The target is a phospholipid-binding protein of the pbp family, from Bacteroidota.

Target sequence: MKLISSVFKNGETIPKKYTCEGPNISPPLQFIDIPSKTYSLVLTVVDADTLGETPWVHWLVFNIPGTSNGFEEGAVSPGSIEGLCNGNTFGYEGPCPPENKHRYVFKLYALDIVLPLAPESNKETVLKLSKGHVIEEAELVGIYQKEKLIKEKVK

Starting nanobody, numbered sequentially rather than by an antibody scheme: QVQLVESGGGLVQPGGSLRLSCAASGFIDDIVIMGWYRQAPGKQRELVARFIAGEIKEYADSVKGRFTISGDNAKNTVYLQMNSLKPEDTAVYYCNAIKVLRPPLGGWDEYWGQGTQVTVSS

Modelled complex:
Amino acid sequence: MKLISSVFKNGETIPKKYTCEGPNISPPLQFIDIPSKTYSLVLTVVDADTLGETPWVHWLVFNIPGTSNGFEEGAVSPGSIEGLCNGNTFGYEGPCPPENKHRYVFKLYALDIVLPLAPESNKETVLKLSKGHVIEEAELVGIYQKEKLIKEKVK
Amino acid sequence: QVQLVESGGGLVQPGGSLRLSCAASGFIDDIVIMGWYRQAPGKQRELVARFIAGEIKEYADSVKGRFTISGDNAKNTVYLQMNSLKPEDTAVYYCNAIKVLRPPLGGWDEYWGQGTQVTVSS
């Protein structure tokens, strides 16, 4: 199984369009070679470089239909549930690192079950219930640094 | 194919405590959530507390700080410790369990106990 985007490659900068310095919409994603016994998928997006005890959750999508081949820009597959993120919000919150370059880890989990969880569920709850049901995982890493911070360092 | 048996209900004065128990038996593999709901006369059944994946505890706002859910995985039992009871806690309390279904069925099944009466009155 692979997780890719048409707008950035693994290890590349996430375009401003998908960040707090632009329209701040979700990037398009493609799910490739999903295992045949997948009943649902989970997508998480976290800031791996958050200063704190736990990574900041920017996007949580669960019960993605096992028949989904990805998300269009600014959307999720019909039937998907967007869960609770650390901003106390639902849906995509784009990169907005306060300083330096941060890594944003998009992680896709293929599950052999559908999760019996309410929409207000957070990443901890979703992933703990997924334990023992994950068939395969895939990862896509994007990086971002605010444009203002880059210009200040060029001086 | 899952049976839930509640116990521990009864009559108690305001400010008192009760401990409810719910034991699951039968085909209990793949039960991932157990919890407590309550229904007062003329009202809809409402969530009280959930015990998710044997680790995560969730509570209704009306009972936070007064009620504690816990579990004994070896006995497939969940408990609801109810402290500082109020007249508005008077209800029938139902145990609930959710069992996930693996392929080819998918989804989940929901099971309910018979209920136990809790009455908080002078």
């Amino acid at each position: 199984m692979k997780l890719i985007s048409s707008v950035f490659k693994n290890g590349e900068t996430i375009p401003k369009k998908y960040t707090c310095e632009g329209p701040n919409i979700s990037p398009p994603l493609q799910f490739i070679d999903i295992p045949s016994k997948t009943y649902s998928l989970v997508l998480t997006v976290v800031d791996a470089d958050t200063l704190g005890e736990t990574p900041w959750v920017h996007w949580l999508v669960f019960n993605i239909p096992g028949t989904s081949n990805g998300f269009e820009e600014g959307a999720v597959s019909p039937g998907s549930i967007e869960g609770l993120c650390n901003g106390n919000t639902f849906g995509y919150e784009g990169p907005c690192p306060p300083e330096n370059k941060h890594r944003y880890v998009f992680k896709l989990y293929a599950l052999d079950i559908v999760l019996p969880l309410a929409p207000e569920s957070n990443k901890e709850t979703v992933l703990k219930l997924s334990k023992g049901h994950v068939i395969e995982e895939a990862e896509l890493v994007g990086i971002y640094q605010k444009e203002k911070l880059i210009k200040e360092k060029v001086k | 194919q899952v049976q839930l048996v509640e116990s521990g209900g009864g009559l108690v004065q305001p400010g008192g405590s009760l401990r409810l128990s719910c034991a699951a038996s039968g085909f209990i593999d793949d039960i991932v959530i157990m919890g407590w709901y309550r229904q007062a006369p003329g009202k809809q059944r409402e969530l009280v507390a959930r015990f998710i994946a044997g680790e995560i505890k969730e509570y209704a706002d009306s009972v936070k700080g007064r009620f504690t859910i816990s579990g004994d995985n070896a006995k497939n039992t969940v408990y609801l410790q109810m402290n500082s009871l109020k007249p508005e806690d008077t209800a029938v309390y139902y145990c609930n369990a959710i069992k996930v279904l693996r392929p080819p069925l998918g989804g989940w099944d929901e099971y309910w106990g018979q209920g136990t009466q809790v009455t908080v009155s002078s």

All structures and effects on binding described here come from computation, and none has been measured.

## Round 1

Problem: How does the starting nanobody fare with D30N+I56V, in CDR1 and CDR2 respectively?

Solution: It is predicted to bind worse, and the swaps are dropped. I56 lies against the target's helical residues E124, T125 and K128, while the shorter valine reaches only K128. Position 30 has no lasting contact either way, so the lost coverage is the likelier cause.

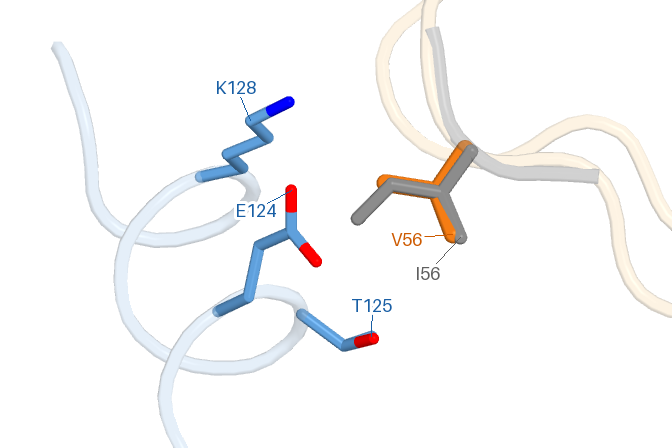
I56V beside target E124, T125 and K128, with the old side chain gray, the new one orange and target residues blue. Each close-up shows one of several predicted models, with close polar atoms joined by dashes; the text counts only contacts that most of the models share.

## Round 2

Problem: What happens with I56N+G107F, which changes CDR2 and CDR3 together?

Solution: The pair ranks worse than the start. N56 forms hydrogen bonds with target T125 and K128 but loses E124, while F107 settles against target V114, which glycine only grazed. The new hydrogen bonds may not repay the loss of isoleucine's nonpolar surface, though neither swap is tested alone.

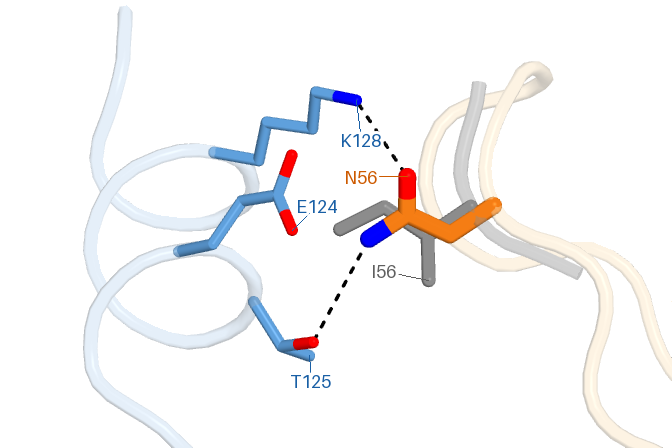
I56N with target E124, T125 and K128.

## Round 3

Problem: Both swaps in V100T+P103G fall in CDR3. What is their effect?

Solution: Together they are predicted to be harmful. T100 keeps valine's contacts with target I113 and P116, but brings a hydroxyl to a nonpolar patch. G103 loses target D112 and only brushes Y39, and the binder's P104 loses its backbone hydrogen bond to Y39. Added polarity or a looser loop could be responsible.

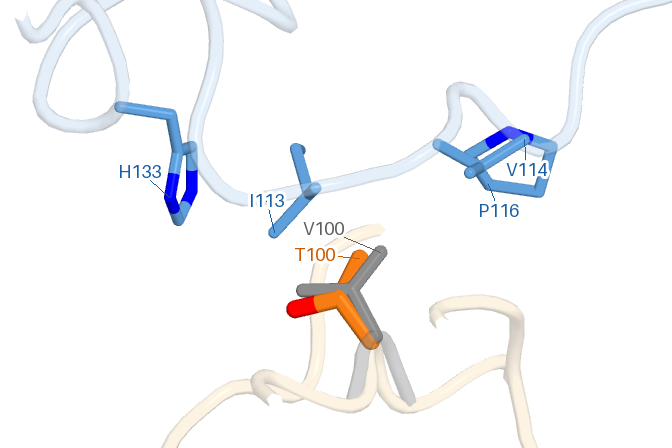
V100T among target I113, V114, P116 and H133.

## Round 4

Problem: How does V32I+P103Q, in CDR1 and CDR3, compare with the start?

Solution: It ranks far worse. Originally V32 rests on target L129, and P103 on target Y39 and D112. The variant has no reliably modelled binding position, so contacts cannot show which larger side chain is at fault.

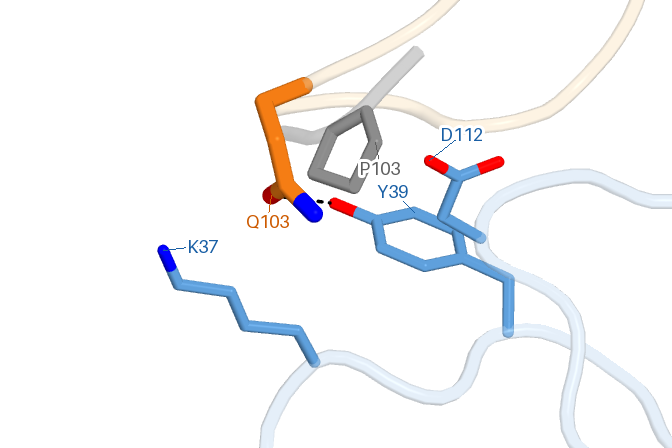
P103Q near target K37, Y39 and D112.

## Round 5

Problem: What does the single CDR3 swap L105F do?

Solution: It is predicted to be harmless, ranking about level with the start, which is retained. Leucine and phenylalanine both just skim target Y39, suggesting that this position is too peripheral for an aromatic ring to add much.

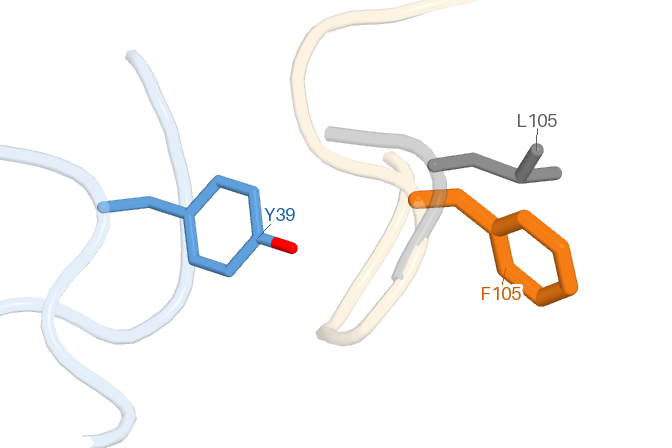
L105F next to target Y39.

## Round 6

Problem: What follows from P103G+W108F in CDR3?

Solution: The design is predicted to bind far worse. In the start, W108 spans target V114, L115 and P116, and P103 meets Y39 and D112, but the variant cannot be placed with confidence. A smaller ring may cover that nonpolar stretch poorly, although P103G also appears in the setback of round 3.

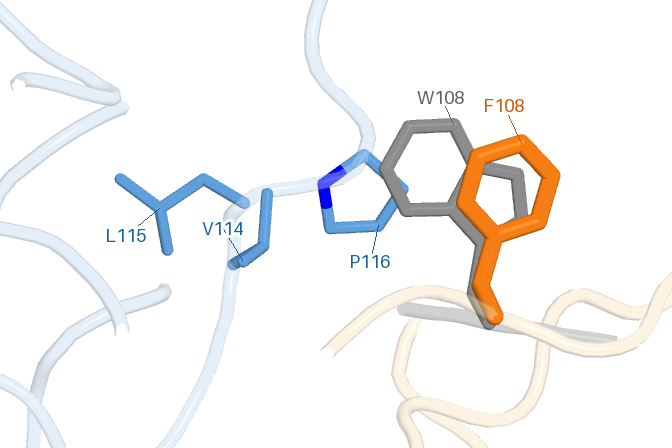
W108F along target V114, L115 and P116.

## Round 7

Problem: How does E55D+W108T, in CDR2 and CDR3, rank?

Solution: It ranks far worse, again without a trustworthy model of the complex. E55 normally forms a salt bridge with target K128, and aspartate keeps the charge with less reach. Threonine offers little of the surface that W108 lays over target V114 to P116. Either loss might matter.

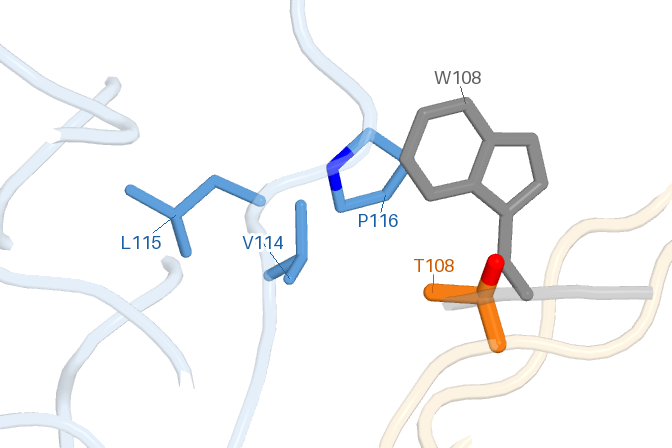
W108T with target V114, L115 and P116.

## Round 8

Problem: What is the effect of P103D alone, in CDR3?

Solution: It is predicted to be helpful and gives the best design so far. D103 itself makes less contact than proline, leaving target D112 and only grazing Y39. Elsewhere, the binder's P104 trades its backbone hydrogen bond for packing against Y39, V32 gains target P116, and I33 gains target L129. The benefit may come from the loops resettling, though the contacts do not explain why aspartate suits this position.

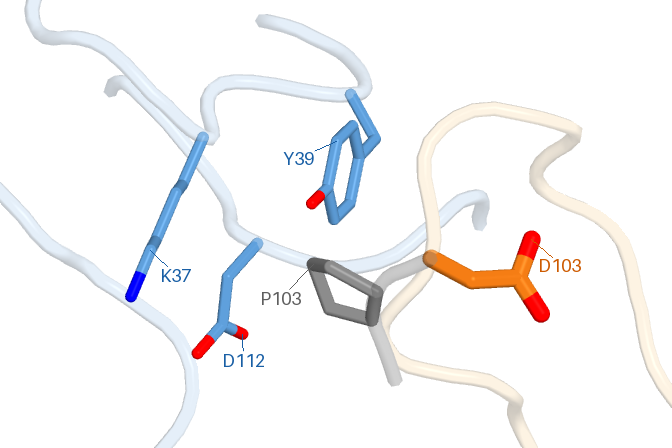
P103D near target K37, Y39 and D112.

## Round 9

Problem: How does the design carrying D103 respond to D103P+G106A in CDR3?

Solution: It is predicted to bind worse, so D103 stays. P103 and A106 both lean on target Y39, P104 regains its backbone hydrogen bond there, and the binder's A53 meets target L129. However, V32 and I33 lose their recent gains, and R102 loses a hydrogen bond to target H133. This largely reverses round 8, which points toward the proline without clearing A106.

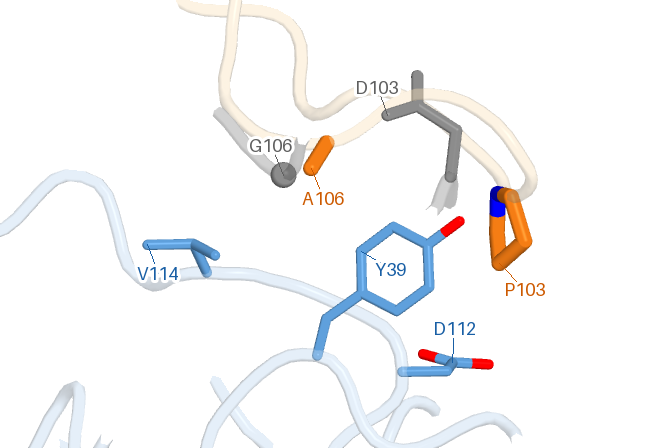
D103P+G106A with target Y39, D112 and V114.

## Round 10

Problem: What does V32G+V100L, in CDR1 and CDR3, do to the best design so far?

Solution: The pair ranks better and is carried forward. L100 keeps target I113 and P116 and extends to L129 and H133. G32 gives up P116 and nearly all contact with L129, which the binder's A53 now touches. Leucine plausibly fills space that V32 vacates, so the swaps may work together.

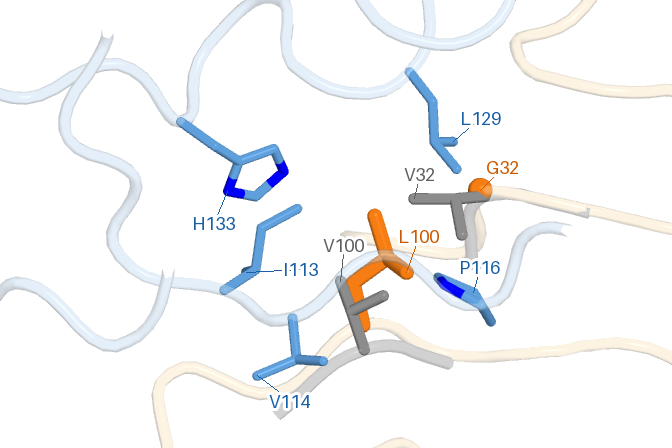
V32G+V100L among target I113, V114, P116, L129 and H133.

## Round 11

Problem: How does the CDR3 swap P104T fare?

Solution: It is predicted to be harmful and is not kept. Proline's packing against target Y39 gives way to a backbone hydrogen bond. The binder's R102 also gains contact with target H133 and a hydrogen bond to the G132 backbone. These additions apparently fail to replace proline's fit against the aromatic ring, or its stiffening of the loop.

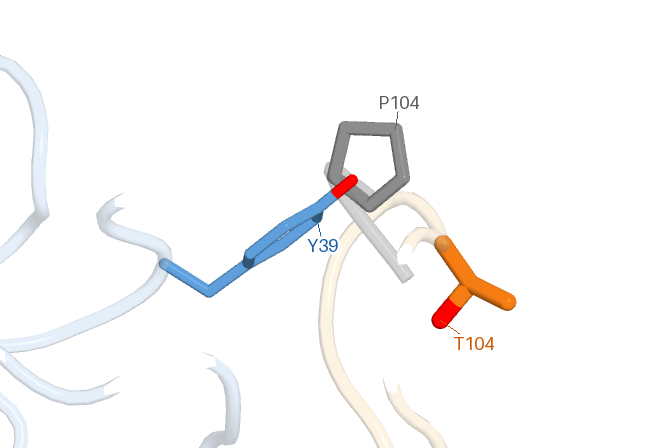
P104T beside target Y39.

## Round 12

Problem: What happens when CDR3 receives R102A?

Solution: The design is predicted to bind far worse. Alanine still touches target D112 but cannot form arginine's salt bridge, and the binder's P104 loses its hold on target Y39. The charge pair probably both attracts the target and positions this part of the loop.

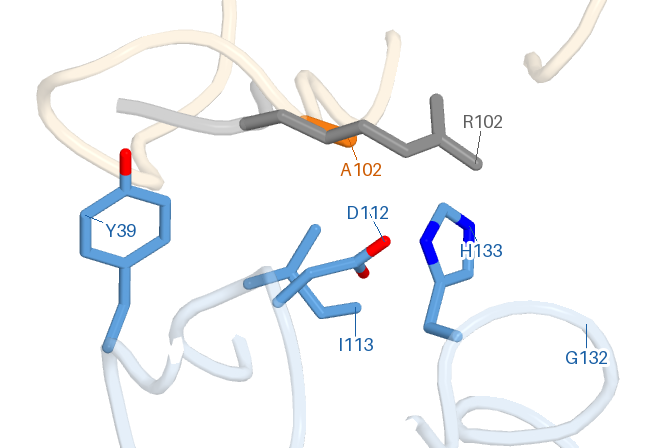
R102A with target Y39, D112, I113, G132 and H133.

## Round 13

Problem: G106R+G107M replaces neighbouring glycines in CDR3. What is the result?

Solution: The variant ranks better and becomes the best design so far. Both glycines only skimmed target V114. Now M107 lies against it, R106 has no persistent target contact, and L100 loses target H133. Methionine's nonpolar contact is the visible gain, but arginine could contribute through loop shape or charge.

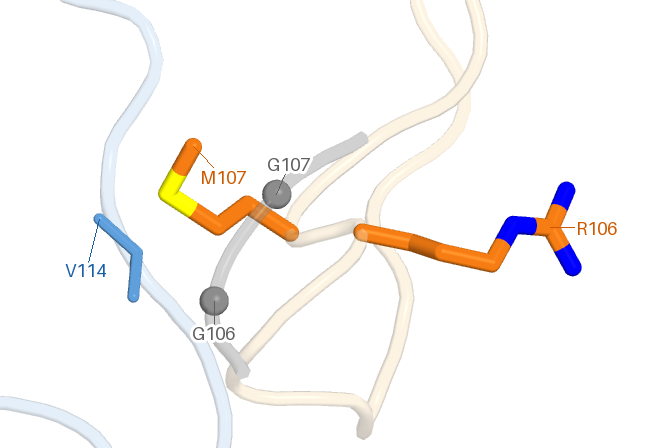
G106R+G107M near target V114.

## Round 14

Problem: With R106 and M107 in place, how does L100D in CDR3 rank?

Solution: It ranks far worse. L100 sits among target I113, P116 and L129, whereas the aspartate variant yields no dependable complex. Burying a negative charge among these nonpolar side chains would probably cost too much in lost interactions with water.

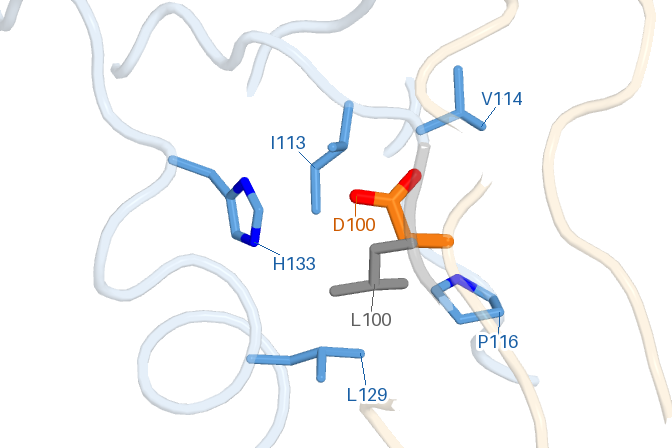
L100D among target I113, V114, P116, L129 and H133.

## Round 15

Problem: What do the two aromatic swaps R102Y+P104F do in CDR3?

Solution: They are predicted to be very harmful. Y102 touches target D112 and Y39, with a backbone hydrogen bond to the latter, but the salt bridge is gone. F104 hardly reaches Y39. A new hydrogen bond from the binder's R50 to the target's P116 backbone does not rescue the design. The result fits rounds 11 and 12, where replacing either residue alone is unfavorable.

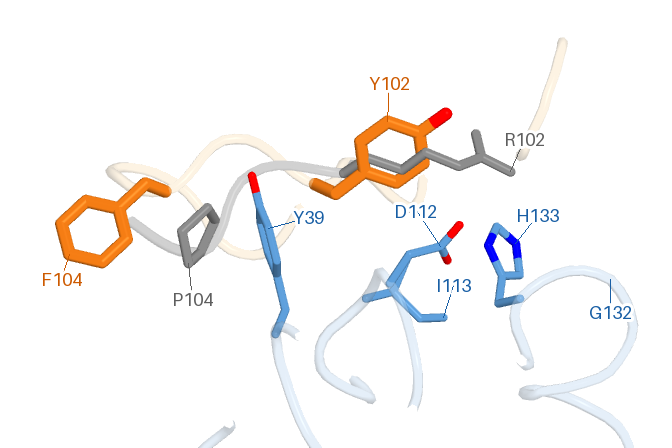
R102Y+P104F with target Y39, D112, I113, G132 and H133.

## Round 16

Problem: How does I56Q+W108Y, in CDR2 and CDR3, compare with the best design so far?

Solution: It is predicted to bind far worse. Q56 keeps only T125 of isoleucine's target partners, and Y108 keeps only P116 of tryptophan's. The binder's I98 also loses target P116. Coverage shrinks on both the helix and the loop, and the two losses probably add up.

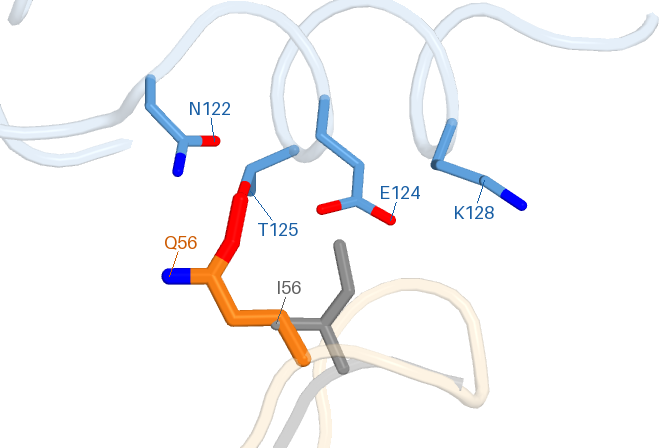
I56Q near target N122, E124, T125 and K128.

## Round 17

Problem: What is the outcome of I56Y+P104T, in CDR2 and CDR3?

Solution: The pair ranks far worse and is dropped. Y56 still meets target E124, T125 and K128, but the neighbouring E55 no longer lies closely against K128. T104 only brushes target Y39, while the binder's R102 gains target H133. P104T alone has a smaller predicted cost on an earlier design, so the bulky tyrosine may add to the harm.

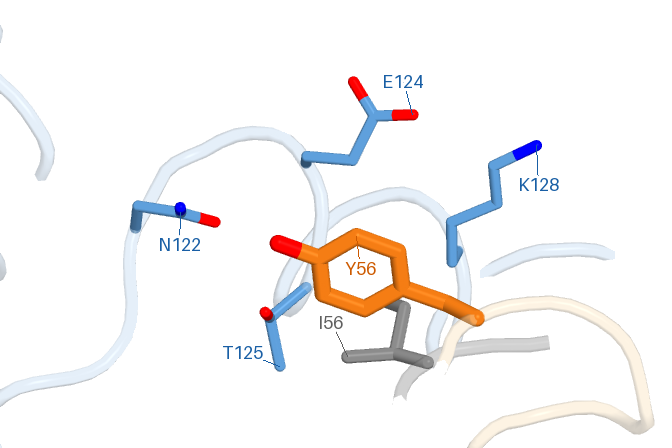
I56Y near target N122, E124, T125 and K128.

## What the target wants

The best design overall comes from round 13 and carries V32G+V100L+P103D+G106R+G107M. It ranks far better than the start, and its interface is predicted with confidence.

Final sequence: QVQLVESGGGLVQPGGSLRLSCAASGFIDDIGIMGWYRQAPGKQRELVARFIAGEIKEYADSVKGRFTISGDNAKNTVYLQMNSLKPEDTAVYYCNAIKLLRDPLRMWDEYWGQGTQVTVSS

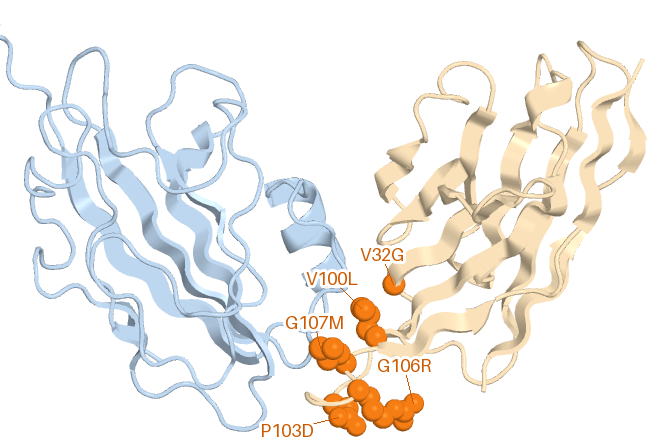
The whole final complex, with the target pale blue, the binder pale orange and side chains that differ from the start as orange spheres.

The predictions favor nonpolar CDR3 side chains over the target's I113 to P116 stretch. Leucine at binder position 100 links target I113, P116 and L129, alongside a glycine at 32. Tryptophan at 108 spans target V114 to P116, supported by the binder's M107 and I98. Every replacement of W108 ranks far worse, though each comes with a second swap.

On the target's helix, the models favor isoleucine at binder position 56 and retain glutamate at 55 opposite K128, again on evidence from paired swaps. The binder's I33, I52 and A53 cover target L129 but are never varied.

Single swaps support arginine at binder position 102 for the salt bridge to target D112, proline at 104 against target Y39, and aspartate over proline at 103. Position 105 accepts leucine or phenylalanine.

The predictions argue against a negative charge at 100, losing the positive charge at 102, shrinking 108, and trading close nonpolar contact for hydrogen bonds at 56 or 104.